The exposed edge of a β-sheet poses a chemical problem: a partner must satisfy its backbone hydrogen bonds while accommodating the aromatic, greasy and charged side chains alongside. Here the edge belongs to 8-oxo-dGTP diphosphatase from a Candidatus Bathyarchaeota archaeon, and the partner is a 92-residue minibinder. Every structure and binding outcome below is a computed prediction, with no experimental measurement behind it.

Target sequence: MPSTVPIPMITVAGGIIQKDDKILIAQRHRDDTHGLKWEFPGGTLKPDECGEDGVVREIMEELGIVVDVVCYYGSYTEPPLRILYYLLRYVSGEIRLTEHEQANWITKDELLDYDLLSGDLIIAQNLLSHPKNPLSR

Starting binder: SQRERLEELRAEVEQMARLIEEEAREHPDADAFNFAIGRDDTEEEKAFITRAVRALLGDRFDLEIGPVTLPDLLSPDGAPRPRFGVIARPKQ

Predicted starting complex, target first:
Amino acid sequence: MPSTVPIPMITVAGGIIQKDDKILIAQRHRDDTHGLKWEFPGGTLKPDECGEDGVVREIMEELGIVVDVVCYYGSYTEPPLRILYYLLRYVSGEIRLTEHEQANWITKDELLDYDLLSGDLIIAQNLLSHPKNPLSR
Amino acid sequence: SQRERLEELRAEVEQMARLIEEEAREHPDADAFNFAIGRDDTEEEKAFITRAVRALLGDRFDLEIGPVTLPDLLSPDGAPRPRFGVIARPKQ
Repeated sequence: MPSTVPIPMITVAGGIIQKDDKILIAQRHRDDTHGLKWEFPGGTLKPDECGEDGVVREIMEELGIVVDVVCYYGSYTEPPLRILYYLLRYVSGEIRLTEHEQANWITKDELLDYDLLSGDLIIAQNLLSHPKNPLSR
Repeated sequence: SQRERLEELRAEVEQMARLIEEEAREHPDADAFNFAIGRDDTEEEKAFITRAVRALLGDRFDLEIGPVTLPDLLSPDGAPRPRFGVIARPKQ
């Protein structure tokens, strides 16, 4: 149905979590939508929650680790889904999986060895090819 | 009809362009704004999307536009499907 009214967006925040020269990726639970695909961990924002607070909250809930927000990296939109991606720095904690099958600390060069979800795949490709590579300090 | 399909695609591109311009204003140092639009589009529909995206975003963004195959995040089975992908990077 054509409409001049915008489609409501569901906003998700994802975290590109950095620890030294590695980033964290997590494998979705087999029973979840897109089970066993790999992703940058995160989740749906609560009403009135900003992306920075939401991604930090979701990381603690899903992985049990403390992270700091470094900056906004970019986005992927596939209506009605809008995914905001943040560069995050690992601070502390041991990974404790509550929602995922497994999680791996990998180098950026290993990203495309994993079966990533669509938005995360595009973001991973951007990380590998863009001059403003956050992992190239 | 084809006319109705093109009107739907125009509305999607316009919505995406508004969201991207808002995001770029809020995040001037962001790397890129990426989106997928359409599904199983004909060559005419792909050409239409390309022209619409360039018309709405080309003055402010460097654009990479083309077909991609992506898991359908909203379908129950998530099977890979052809989509039309856009990467918009703010111009310097």

Target residues are always flagged as such; all others belong to the binder. At the start, the binder's first strand and the loop before it pair with target Y73, S75 and T77. Its first helix reaches target R82, and its second strand leans on target I122. Each round makes substitutions in the baseline, the best design so far.

## Round 1

Problem: Does D29→G/D31→P/A55→E give better predicted affinity than the baseline has?

Solution: No, poorer affinity. In the loop before the first strand, D29 loses its hydrogen bond to target K132, and position 31 its bonds to target Y73 and H130. Neighbouring A32 also unpairs from target S75. Proline has no backbone NH and may disrupt the pairing, though it is not tested alone. Helix position 55 makes no lasting contact either way.

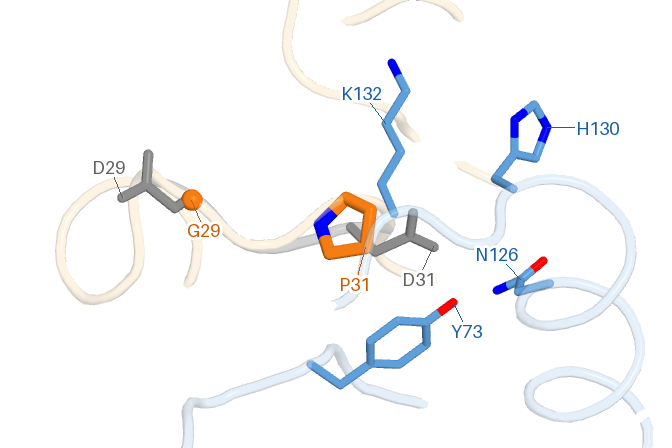
D31→P/D29→G near target Y73, H130 and K132, with old side chains gray, new ones orange and target residues blue. The close-ups each come from a single predicted structure, whose polar contacts are dashed; the text counts only contacts that most of the models share.

## Round 2

Problem: What verdict would you give E23→T/A36→N for predicted binding?

Solution: Strongly unfavourable; binding drops, and no reliable pose emerges. In the baseline, helix residue E23 forms a salt bridge with target R82 and a hydrogen bond with target S75, while strand residue A36 rests against target Y76. Removing the charge or crowding that ring with a polar amide could each be responsible.

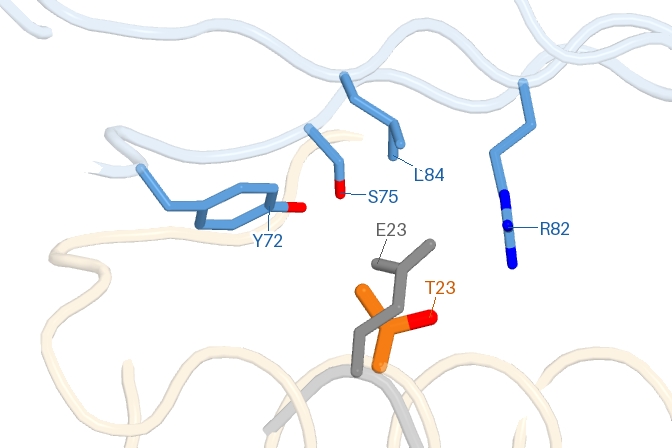
E23→T laid onto the baseline pose, near target Y72, S75 and R82.

## Round 3

Problem: In which direction does F35→Y/A36→V push predicted binding?

Solution: Upward. In the first strand, Y35 keeps phenylalanine's contact with target T77 and adds target P79. V36 retains the pairing with target T77 and the contact with target Y76, and now reaches target E78. Broader coverage, and valine's preference for strands, plausibly outweigh some packing lost elsewhere. Both substitutions enter the baseline.

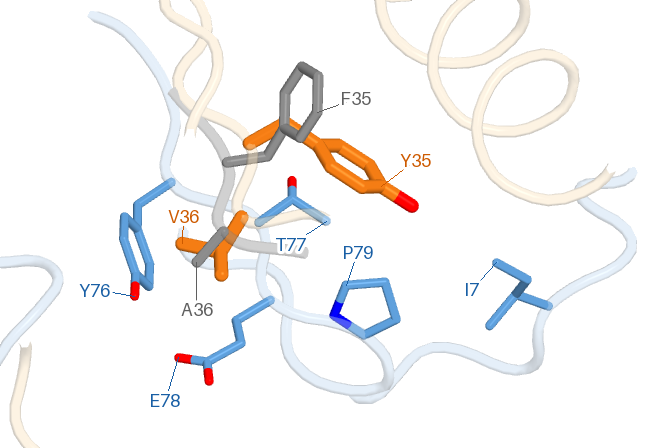
A36→V/F35→Y beside target Y76, T77, E78 and P79.

## Round 4

Problem: Does F33→I/Y35→F help or hurt predicted binding?

Solution: It hurts. Strand position 33 only grazes the target before and after, and F35 touches target T77 and P79 just as tyrosine does. The pose shifts, with E23 moving toward target Y72. The tyrosine hydroxyl may matter, but the contacts do not show how.

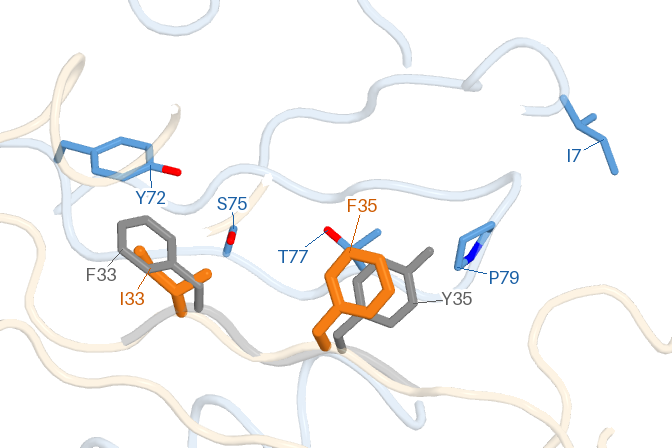
Y35→F/F33→I near target Y72, S75, T77 and P79.

## Round 5

Problem: How does E23→D/E64→N look for predicted binding?

Solution: Unremarkable, with binding about unchanged, so the baseline stands. The shorter D23 gives up the hydrogen bond to target S75 but keeps the salt bridge with target R82, suggesting that charge matters more than reach. Position 64, in the second strand, stays off the interface.

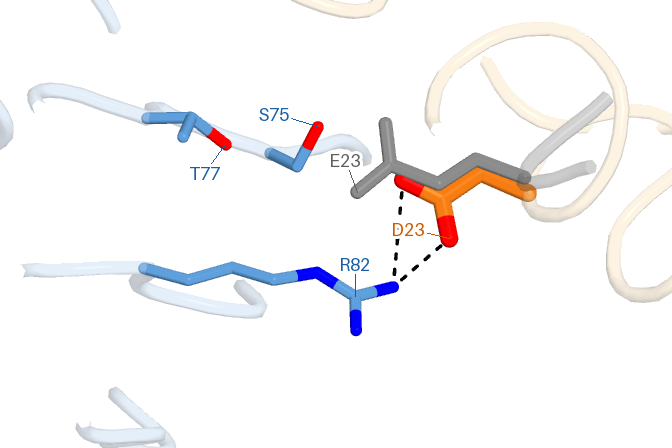
E23→D near target S75, T77 and R82.

## Round 6

Problem: Does D31→N/R89→S improve on the baseline's predicted affinity?

Solution: No, affinity is about equal, and neither substitution is kept. N31 preserves the backbone pairing and packing with target Y73, although the pose shifts. Hydrogen bonds from D31 to target H130 and from third-strand R89 to target N126 disappear, so both seem dispensable.

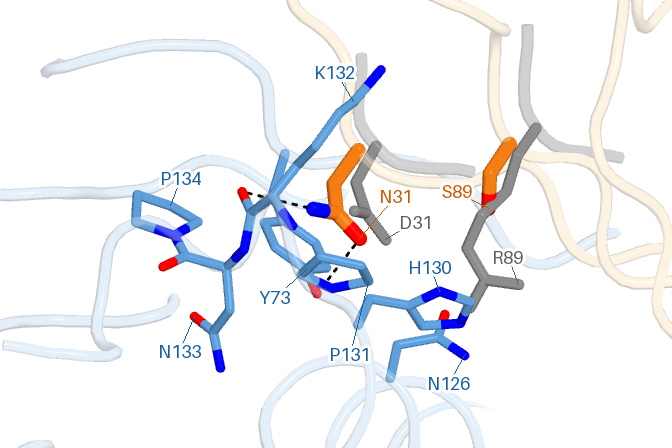
D31→N/R89→S near target Y73, N126 and H130.

## Round 7

Problem: What is the verdict on A30→Y/L74→F for predicted binding?

Solution: Very unfavourable; binding falls sharply. Both loop residues touch more: Y30 spreads from target Y72 to target Y73 and G74, and F74 adds target E78 to its contact with target P80. However, D31 and A32 lose their backbone bonds to target Y73 and S75. The added bulk probably prises the strands apart.

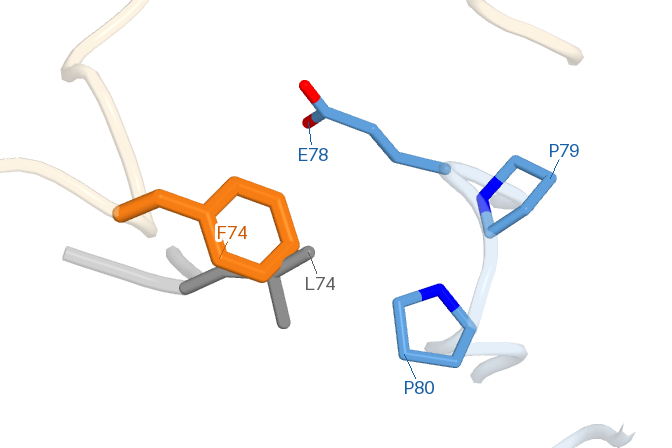
L74→F beside target E78, P79 and P80.

## Round 8

Problem: Which way does H27→E/A32→G move predicted binding?

Solution: Steeply downward. Loop position 27 still lies against target Y72, and G32 still pairs with target S75, so the contacts do not explain the fall. Glycine may loosen the strand, or glutamate may suit the aromatic neighbour less well than histidine.

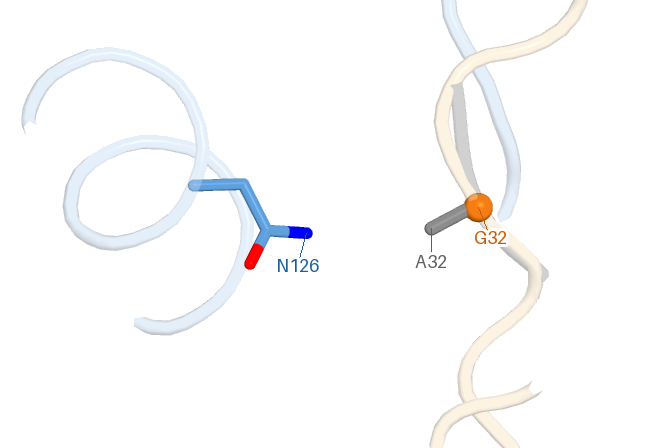
A32→G near target N126.

## Round 9

Problem: Is L73→P/S75→N predicted to help or hurt binding?

Solution: It helps. In the loop after the second strand, P73 keeps the backbone hydrogen bond to target H34 but sheds leucine's packing against target L81, L117 and S118. Position 75 loses its faint contact with the target, while D31 gains a hydrogen bond to target Y73. Proline may stiffen the loop in a useful shape. Both substitutions are carried forward.

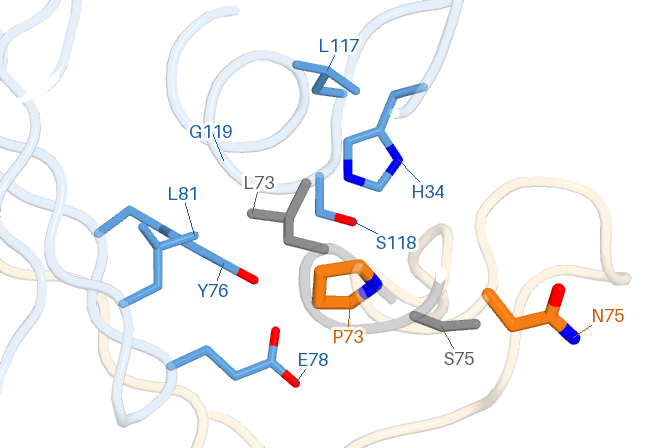
L73→P/S75→N near target H34, L81, L117 and S118.

## Round 10

Problem: How does predicted binding look with E23→G/P71→V?

Solution: Very poor; it deteriorates greatly. G23 has no side chain to reach target R82 or S75, and glycine tends to weaken helices. In the loop, V71 loses proline's packing and backbone hydrogen bond with target S118. Separate anchors go at once, so neither takes the blame alone.

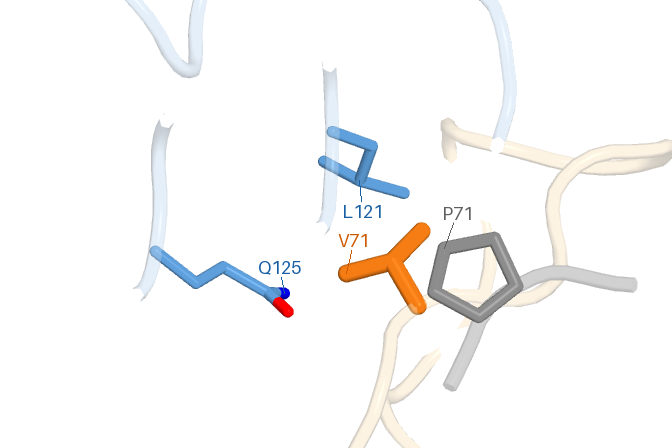
P71→V near target L121 and Q125, with the old binder laid onto the new pose.

## Round 11

Problem: Does A32→H/A79→P give better predicted affinity than the baseline?

Solution: No, about the same, and the baseline stays. H32 keeps the pairing with target S75, adds packing against target Y73 and N126, and hydrogen-bonds to the latter. Meanwhile N34 loses its own bond to target N126, and D31 one to target Y73, so gains and losses may cancel. Loop position 79 remains clear of the target.

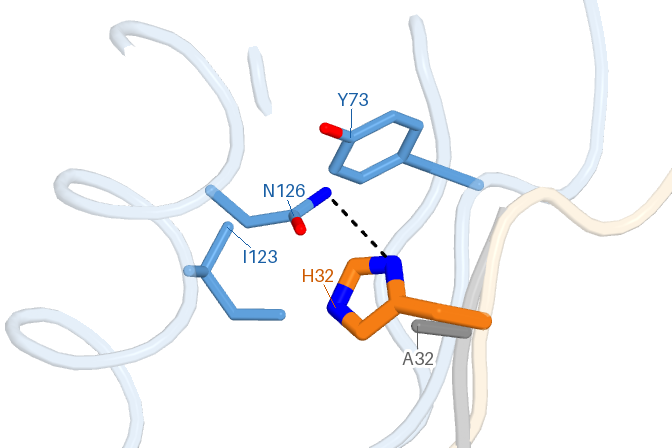
A32→H near target Y73, I123 and N126.

## Round 12

Problem: What verdict does Y35→P/P73→H earn for predicted binding?

Solution: Strongly unfavourable; binding goes far down. P35 loses target P79 and only brushes target T77, while H73 loses the backbone bond to target H34. Proline probably distorts the middle of the pairing strand, and the loop may miss its rigidity. New contacts from helix residues Q15 and M16 do not compensate.

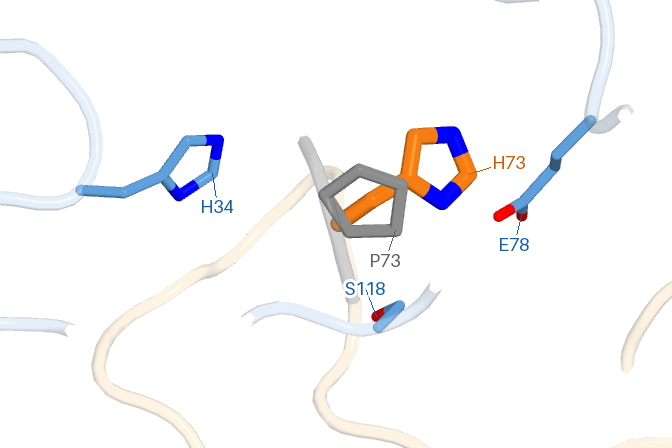
P73→H near target H34, E78 and S118.

## Round 13

Problem: In which direction does D31→L/V36→L push predicted binding?

Solution: Far downward. L31 keeps its backbone pairing with target Y73 and touches target P134, but loses the additional hydrogen bond to that tyrosine. L36 has the same partners as valine. These modest changes hardly explain the drop; position 31 may need polarity, or leucine may fit position 36 awkwardly.

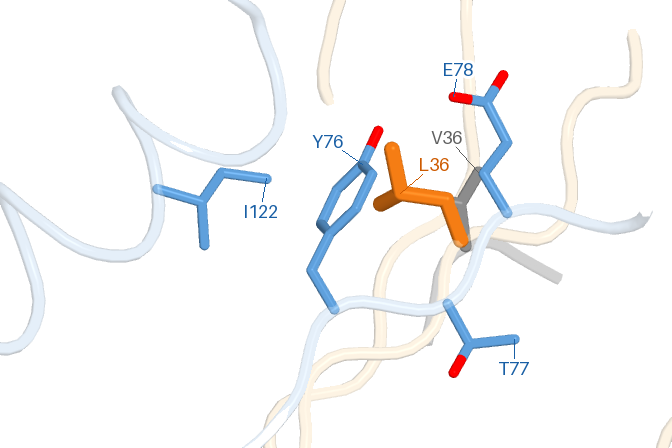
V36→L beside target Y76, T77, E78 and I122.

## Round 14

Problem: Does A32→H/F33→I/R89→M help or hurt predicted binding?

Solution: It helps, and all three substitutions join the baseline. H32 adds packing against target N126, I33 scarcely meets the target, and M89 gives up arginine's contact with target H130. E23 trades packing against target R82 for packing and a hydrogen bond with target Y72, keeping its salt bridge. H32 and I33 each appeared earlier without a gain, so the benefit may lie in M89 or in the combination.

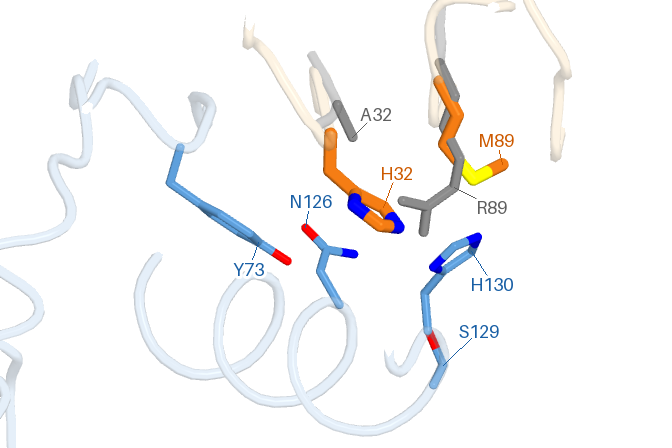
A32→H/R89→M near target Y73, N126 and H130.

## Round 15

Problem: How does N34→S/R83→N look for predicted binding?

Solution: Very poor, with a large decline. Mid-strand, N34 reaches target I122 and hydrogen-bonds to target N126 and the backbone of target S75. The shorter serine loses these contacts, though it keeps the strand pairing and touches target Y76. In the third strand, N83 loses arginine's salt bridge with target E78. Either loss could be costly.

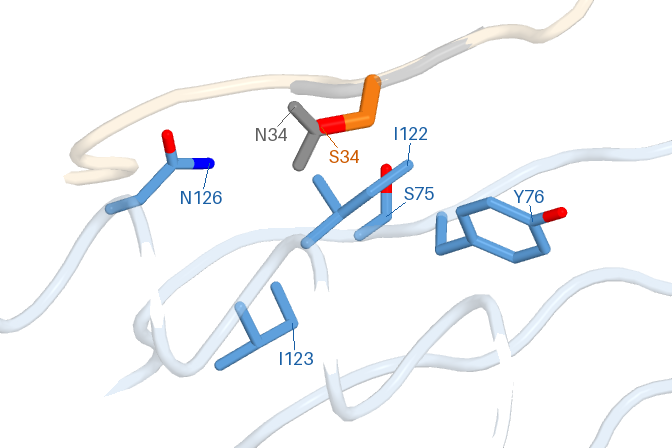
N34→S among target S75, Y76, I122 and N126.

## Round 16

Problem: Does G38→R/R83→N raise predicted affinity above the baseline's?

Solution: No, it is about equal, and the pair is set aside. N83 again loses target E78, but loop residue R38, replacing a glycine that hardly touches it, takes over the salt bridge and hydrogen-bonds to target S118. The positive charge can apparently come from either position. This leaves round 15 ambiguous: S34 may be the culprit, or R38 may be rescuing N83 here.

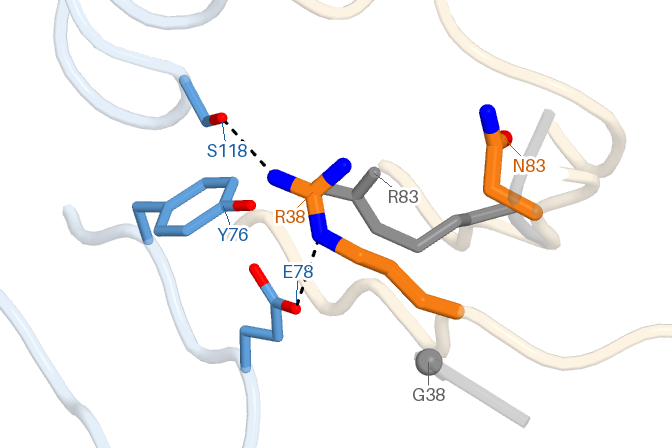
G38→R/R83→N near target Y76, E78 and S118.

## Round 17

Problem: What verdict would you give L74→G/G85→A for predicted binding?

Solution: Favourable; binding goes up, and both substitutions are kept. Neither loop position 74 nor third-strand position 85 holds a lasting target contact before or after, though V68 now settles against target I122. The effect is probably indirect: glycine may ease the turn after P73, and alanine may steady the strand.

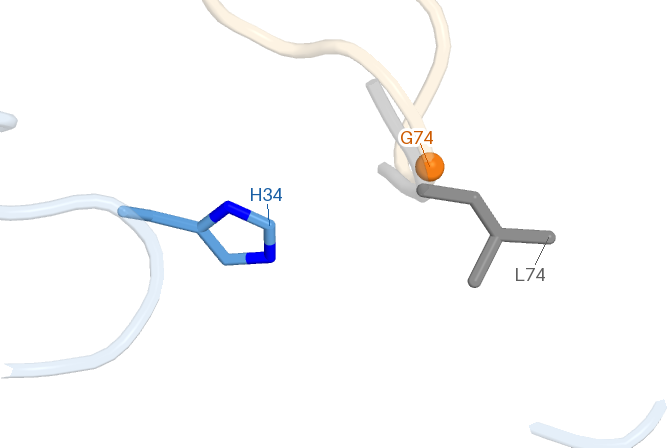
L74→G near target H34.

## Round 18

Problem: Which way does E23→K/A30→E/T69→E push predicted binding?

Solution: Sharply downward, with no trustworthy pose. K23 puts a positive charge where glutamate pairs with target R82, making repulsion a likely contributor. E30 replaces a small side chain lying against target Y72, and E69 a second-strand threonine that skims target L121 and Q125. Their separate effects are unknown.

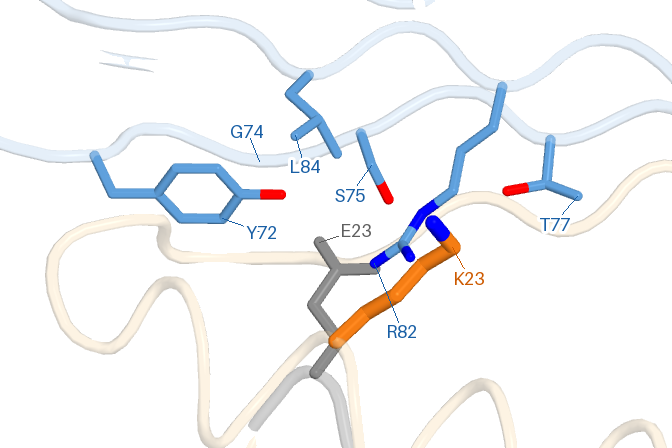
E23→K laid onto the baseline pose, near target Y72, S75 and R82.

## What this target wants

The best design is the baseline from round 17, carrying A32→H/F33→I/F35→Y/A36→V/L73→P/L74→G/S75→N/G85→A/R89→M. It is predicted to bind far better than the start, and its interface is modelled with confidence.

Final binder: SQRERLEELRAEVEQMARLIEEEAREHPDADHINYVIGRDDTEEEKAFITRAVRALLGDRFDLEIGPVTLPDPGNPDGAPRPRFAVIAMPKQ

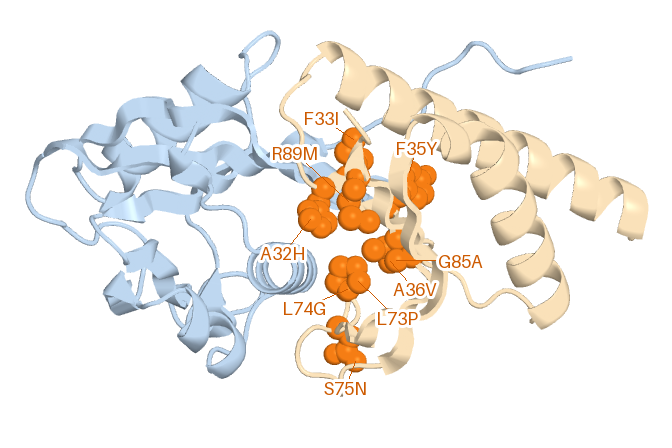
The whole final complex, with the target pale blue, the binder pale orange and side chains that differ from the start as orange spheres.

Above all, the predictions favour intact backbone pairing between binder positions 31–36 and target Y73, S75 and T77. Along that stretch they favour aspartate or asparagine at 31, histidine or alanine at 32, asparagine at 34 reaching target N126, tyrosine at 35 over target T77 and P79, and a compact valine at 36 against target Y76.

Around the strand, they favour an acid at 23 for target R82, a small residue at 30 beside target Y72, and an arginine, at 83 or 38, for target E78. Nonpolar V68 and L70 cover target I122, while P71 and P73, followed by glycine, present the loop to target S118 and H34.

The designs predicted to suffer most lose the acid at 23, put proline or glycine in the pairing strand, shorten N34, replace P71 or P73, or carry larger residues at 30, 36 or 74. Since substitutions always come in groups, these warnings are inferences. Extra contacts alone are a poor guide, especially when they come at the expense of strand pairing.